# Reshaping a nanobody against PemK

An aspartate on a helix of the growth inhibitor PemK sits at the heart of this site, with a histidine one turn away and a strand and loop alongside. The outcomes below reflect computed assessments of modelled structures, and no affinity has been measured.

Target sequence: MPLLYQPKEGSVLICDFRGYEVPEMIKVRPVVVIRKHRTNSFLVTVVPLSTTAPDRVLEHHLQLPSHLQGASPICWAKCDMVATVSLSRLDRIKSRDRQGKRVYLISQLETDEFHAIKAAVRRALGL

Starting nanobody: DVQLQASGGGSVQAGGSLRLSCVASQNVSRFYVMGWYRQVPGSQRERVALISGDRTEYAGSVEGRFTISRDNAKNSIYLQMNNLKPEDSAVYYCRAIRNSVYWGQGTQVTVSS

Structure prediction before any mutation:
């Protein structure tokens, strides 16, 4: 089901970066919503998450506890790879409940994790 | 690697004050966020106060009573806790985020009525 409303800032979801070109983000991956677009309710700004550590860890790469049920316990936020995307690219995280049934959810970062991501984005963008 | 050491806990009567310290093994200016958390046995760890750059943020239950501060020269953050209440009794932990999340060991605060 497509999202009807902008997710809350700090939300973790899945994003399909179809139509981007190598070496941009070009595949489906988890993201954190860092900003709701203020004048277009169909847009949000996101930062990608990865279960793969960067080849070289830089100051804007944050290793965080994963907020993806059934995923790796750790993820990396790549805070220089900021993108503004439409809600149509976003989907809920596929997970399983206690009985093994497929469920769909949106996760939320801890407040300090969210603040750290925004600070790292600021550093990465030279702001 | 990064090490955080929290201290300054103790026992105090309600209405009293305590000051917690957290000393980092590296420059505290290198962290994107530092803060204090507390936990009562059987409960989830709860955010108490955060500091990021010049900005501070507090849990509603402590706002106006607790103050977080940073001293870059001493590689430390502090939590000044005033007008303590029995519900403030908990183990207090410092936490910092740079490239990873780091936790200090806890320091016990006990407030008697």

Numbering runs sequentially along each chain rather than following an antibody scheme. Residues belong to the nanobody unless marked as the target's.

At the start, Val33, Tyr37, Leu50, Arg95 and Ile97 surround target Asp112. Tyr32 lies against the helix, Glu57 meets target His115, and Asn99 and Ser100 reach target Gln63 on the strand.

## 1. R30S and S100A

Problem: Are R30S and S100A predicted to help or hurt?

Solution: They help, and this variant becomes the running best. Position 30 in CDR1 has no steady contact either way. In CDR3, Ala100 rests against target Gln63 where serine formed a hydrogen bond, while Asn99 loses its bonds to the backbone of target Leu58 and His61. These contacts do not explain the gain, and neither substitution can be credited alone.

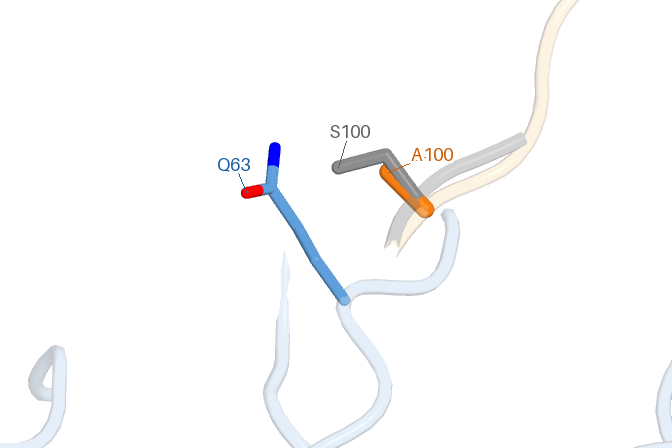
S100A beside target Gln63, with the old side chain gray, the new one orange and the target blue. The close-ups each come from a single predicted structure, whose polar contacts are dashed; the discussion ignores those that don't recur across predictions.

## 2. R55W

Problem: Does R55W improve predicted binding?

Solution: No, it binds worse in the model. Arg55 in CDR2 has no steady contact. Tryptophan reaches target His115, but Glu57 loses its hydrogen bond to that histidine, so the bulky ring may displace a more useful interaction.

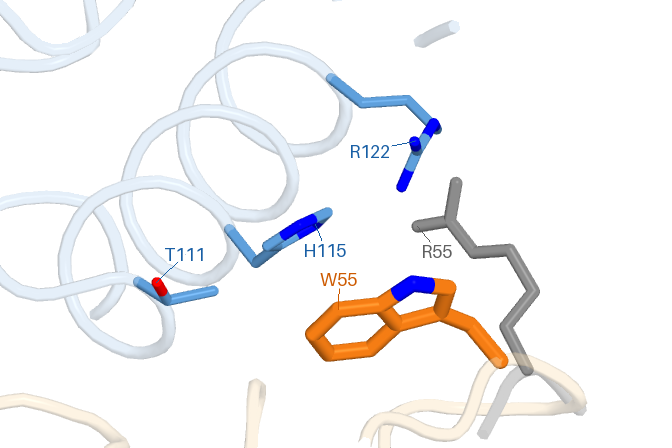
R55W with target Thr111, His115 and Arg122.

## 3. Y32Q

Problem: Does Y32Q leave predicted binding intact?

Solution: No, it impairs it severely. Tyr32 in CDR1 covers target Leu62, Ala116, Ala119 and Ala120. With glutamine, the nanobody cannot be placed reliably, probably because a flexible polar side chain is a poor cover for this hydrophobic patch.

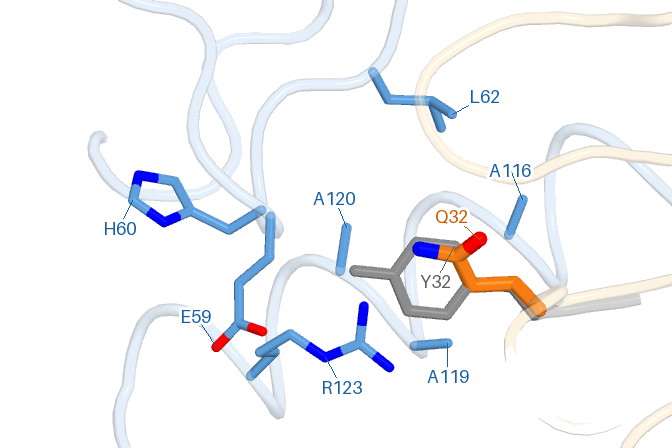
Y32Q with target Leu62, Ala116, Ala119 and Ala120.

## 4. S52Y

Problem: Relative to the running best, is S52Y a tighter or looser binder in the model?

Solution: Tighter, and S52Y is carried forward. Ser52 in CDR2 makes no lasting contact, whereas tyrosine both lies against target His115 and hydrogen-bonds to it. Its length, ring and hydroxyl appear well matched to an imidazole.

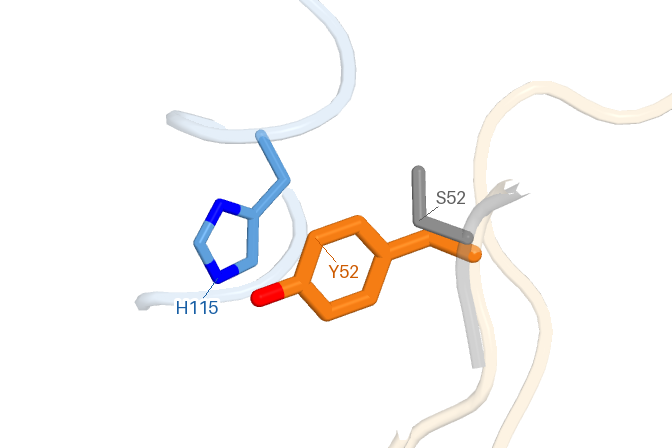
S52Y beside target His115.

## 5. I97R and V101A

Problem: With I97R and V101A, would you expect a stronger or weaker binder?

Solution: Much weaker, by prediction. Ile97 in CDR3 sits against target Asp112, Glu113 and Ala116. Arginine forms salt bridges to both acids and bonds to the target Gln63 backbone, while Ala101 gives up valine's faint touch on the strand. However, Tyr37 loses its bond to target Asp112, Glu57 its packing on target His115, and Arg95 trades target Glu113 for Glu110. The new charge may disrupt an established network, though its effect is not isolated.

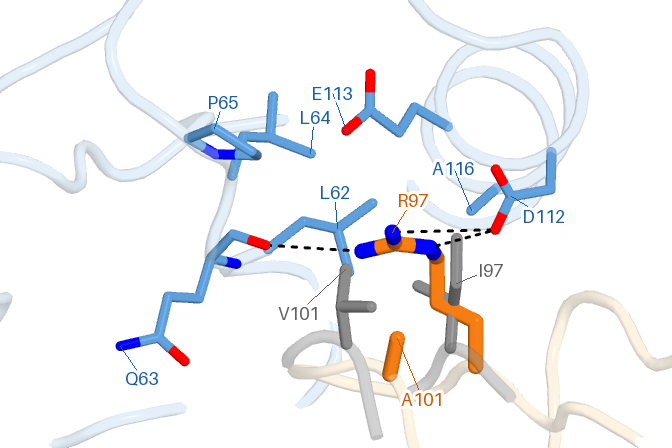
I97R and V101A with target Gln63, Asp112, Glu113 and Ala116.

## 6. Y52E and N99Y

Problem: Determine whether predicted binding rises after Y52E and N99Y.

Solution: No, it falls. Glu52 keeps contact with target His115, but Glu57 lets go of it. In the running best, Asn99 touches target Val57 and again bonds to the backbone of target Leu58 and His61; tyrosine engages target Glu59 instead. Tyr32 loses its bond to the target Glu59 backbone, and Arg98 approaches the like-charged target Arg123. Either substitution could be responsible.

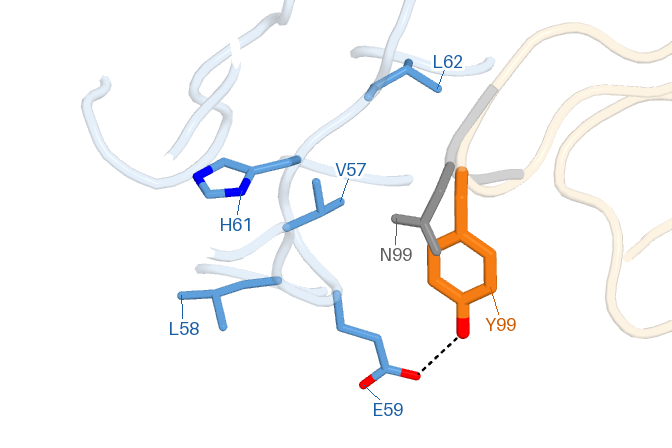
N99Y with target Val57, Leu58, Glu59 and His61.

## 7. Y52E

Problem: Is Y52E alone predicted to help or hurt?

Solution: It hurts. Glutamate only grazes target His115 and Ala119, and again Glu57 leaves the histidine and Tyr32 loses its backbone bond. Losing the ring and placing another acid near Glu57 plausibly both contribute.

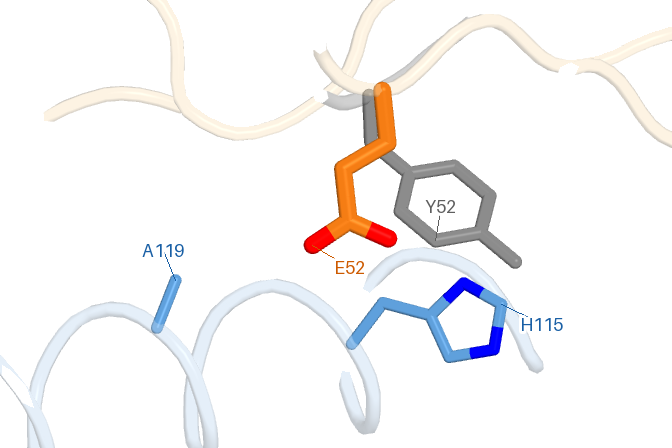
Y52E with target His115 and Ala119.

## 8. Y52Q and I97M

Problem: Do Y52Q and I97M make the nanobody bind better in the model?

Solution: No, predicted binding is far worse, and no dependable pose emerges. Flexible chains replace both the ring on target His115 and the branched side chain beside target Asp112, Glu113 and Ala116. Their separate costs are unknown.

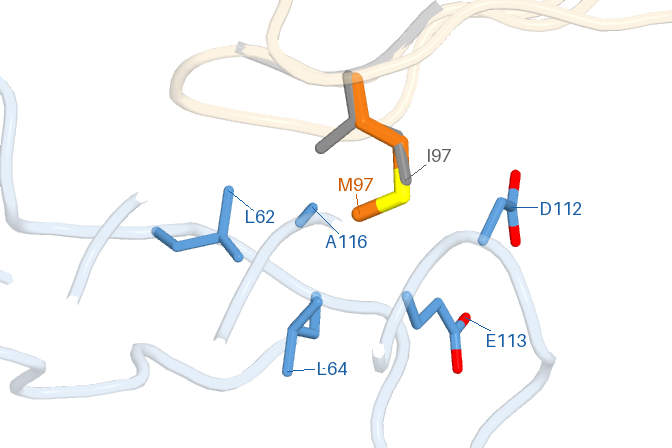
I97M with target Asp112, Glu113 and Ala116.

## 9. I97L

Problem: Does I97L leave predicted binding intact?

Solution: No, it impairs it sharply. Leucine touches the same target residues, Asp112, Glu113 and Ala116, so the contacts offer no explanation. Isoleucine branches closer to the backbone, which may matter for the fit or the shape of CDR3.

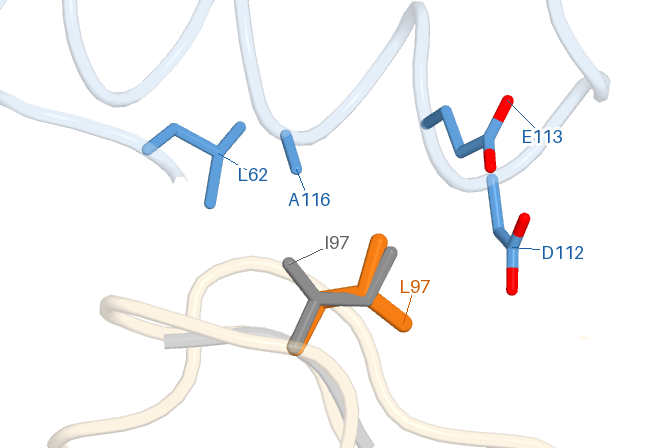
I97L with target Leu62, Asp112, Glu113 and Ala116.

## 10. L50A and I97K

Problem: Is the variant with L50A and I97K modelled as tighter or looser than the running best?

Solution: Far looser, with no trustworthy pose. Leu50 in CDR2 normally rests on target Thr111 and Asp112. Shortening it while introducing a charge at 97 may strip hydrophobic support from both sides of the aspartate.

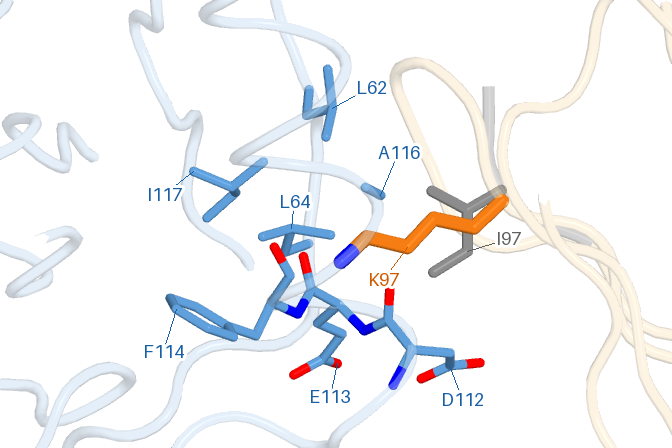
I97K, laid onto the earlier design's pose, with target Asp112, Glu113 and Ala116.

## 11. N99K

Problem: With N99K, would you expect a stronger or weaker binder?

Solution: Neither; predicted binding is comparable, and the running best stays. Lysine drops the contacts with target Val57, Leu58 and His61, and Tyr32 loses its bond to the target Glu59 backbone. The main-chain hydrogen bond between position 99 and target Gln63 survives, suggesting that the lost contacts are dispensable here.

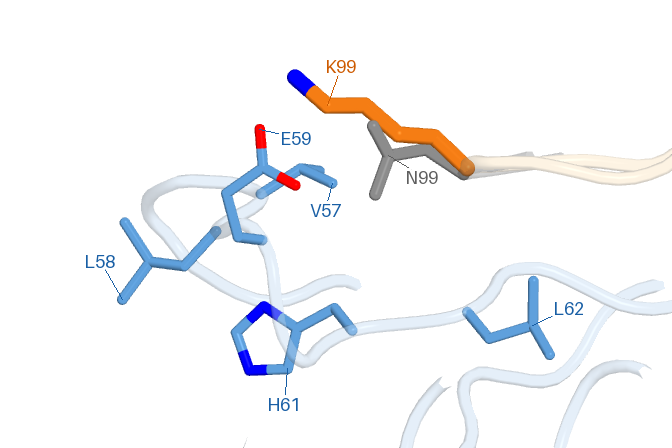
N99K with target Val57, Leu58, Glu59 and His61.

## 12. E57Y and N99Y

Problem: Determine whether predicted binding rises after E57Y and N99Y.

Solution: No, it falls steeply. Tyr57 in CDR2 abandons glutamate's hydrogen bond and packing with target His115, and Tyr99 retains only the main-chain bond to target Gln63. New links from Arg47 to target Glu110 and Thr111, and from Arg98 to the target Glu59 backbone, evidently do not compensate.

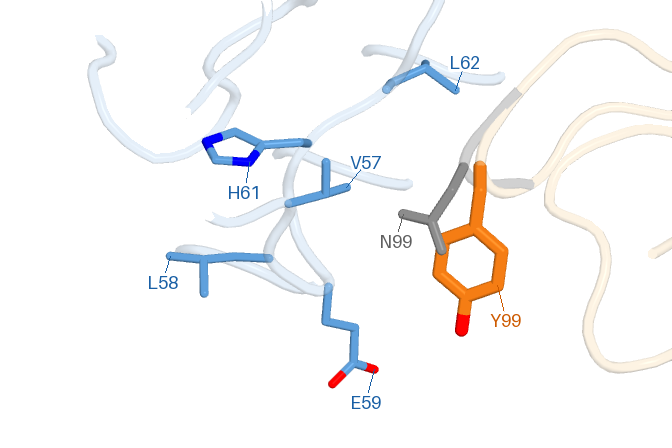
N99Y with target Val57, Leu58, Glu59 and His61.

## 13. E57F

Problem: Is E57F predicted to help or hurt?

Solution: It hurts. Phenylalanine finds no steady contact, although Arg47 gains a hold on target Thr111. The likely cost is the carboxylate that pairs with target His115, a role the ring cannot fill.

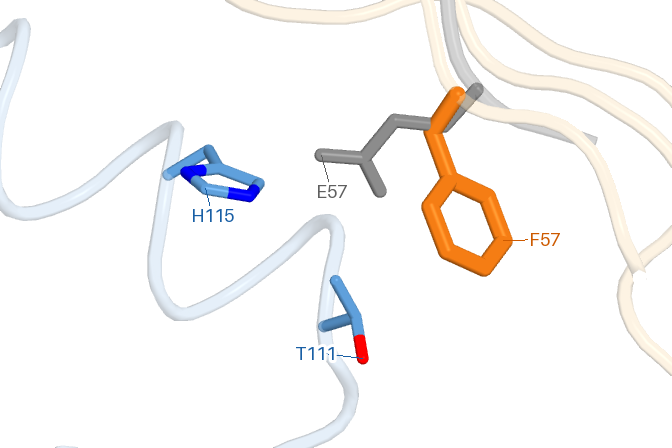
E57F with target Thr111 and His115.

## 14. Y32F and L50T

Problem: Do Y32F and L50T improve predicted binding?

Solution: No, it is far worse. Phe32 still covers the target alanines and reaches target Arg123, but loses target Leu62 and the Glu59 backbone bond. Thr50 hydrogen-bonds to target Asp112 but leaves Thr111, and Arg47 moves in on both. Arg95 and Ile97 both lose target Glu113, with Arg95 turning to target Glu110. This rearrangement cannot be assigned to either substitution alone.

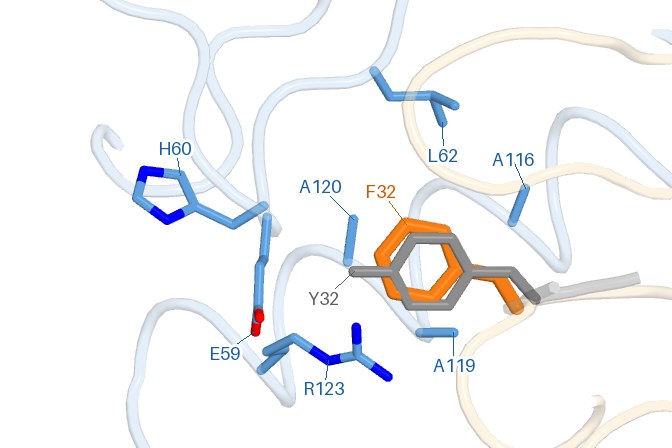
Y32F with target Glu59, Leu62, Ala116, Ala119, Ala120 and Arg123.

## 15. Y52E and N99R

Problem: Do Y52E and N99R leave predicted binding intact?

Solution: No, they impair it greatly. As with Y52E alone, Glu52 only brushes target His115 and Ala119, Glu57 disengages, and Tyr32 loses its backbone bond. Arg99 keeps just the main-chain bond to target Gln63. The larger drop suggests that arginine adds a cost in this setting.

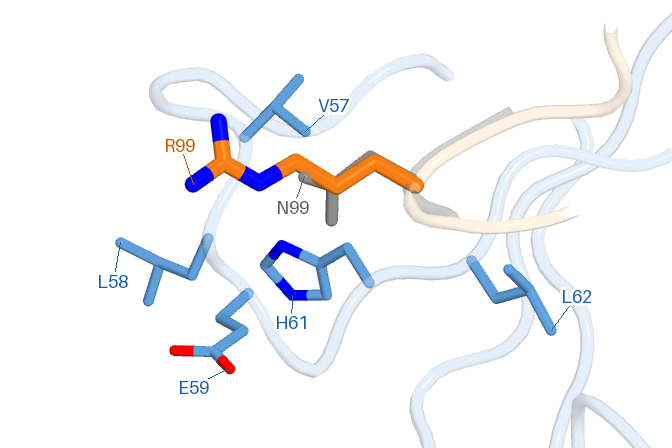
N99R with target Val57, Leu58, Glu59 and His61.

## 16. Y52N and E57Q

Problem: Is the variant with Y52N and E57Q modelled as tighter or looser than the running best?

Solution: Much looser. Both hydrogen bonds to target His115 disappear, the amides only skim the helix, and the pose shifts. Polarity alone seems insufficient to replace the ring and carboxylate together.

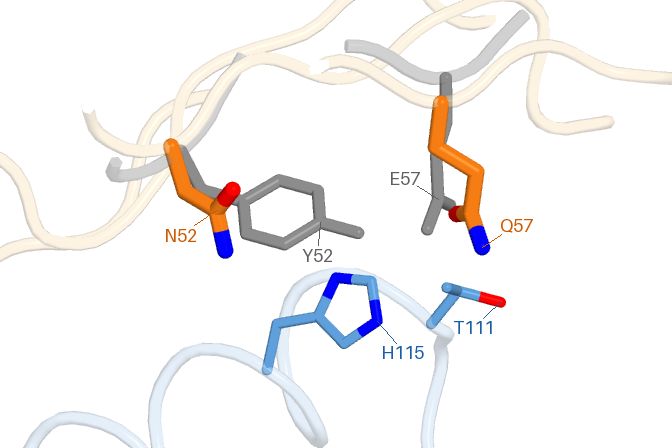
Y52N and E57Q with target Thr111 and His115.

## What PemK wants from a binder

The best design carries R30S, S52Y and S100A. Its predicted binding is far better than the starting nanobody's, with moderate confidence in the modelled interface.

Final sequence: DVQLQASGGGSVQAGGSLRLSCVASQNVSSFYVMGWYRQVPGSQRERVALIYGDRTEYAGSVEGRFTISRDNAKNSIYLQMNNLKPEDSAVYYCRAIRNAVYWGQGTQVTVSS

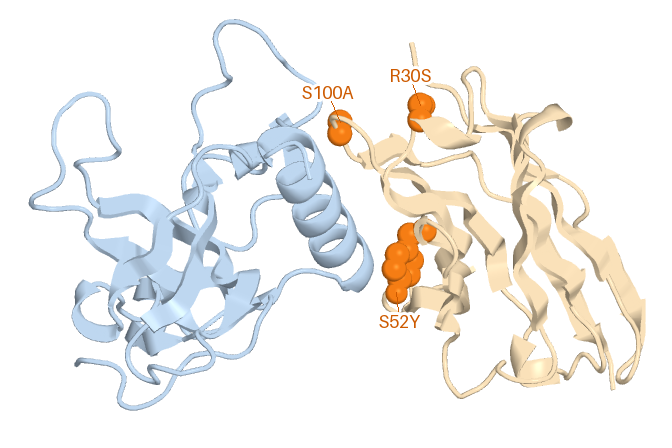
The final complex, with the target pale blue, the nanobody pale orange and the substituted side chains as orange spheres.

The predictions favor tyrosine at 32 over the hydrophobic patch of target Leu62, Ala116, Ala119 and Ala120, and tyrosine at 52 with glutamate at 57 to hold target His115. Around target Asp112, they favor isoleucine at 97, where even leucine fares badly. Val33, Leu50, the hydrogen-bonding Tyr37 and the salt-bridging Arg95 complete that cluster, though none is tested alone. Position 99 bonds to target Gln63 through its main chain and accepts asparagine or lysine.

They disfavor glutamine at 32, an acid at 52, tryptophan at 55 and aromatic rings at 57. Every variant with a positive charge at 97 also fares poorly, despite the nearby target acids.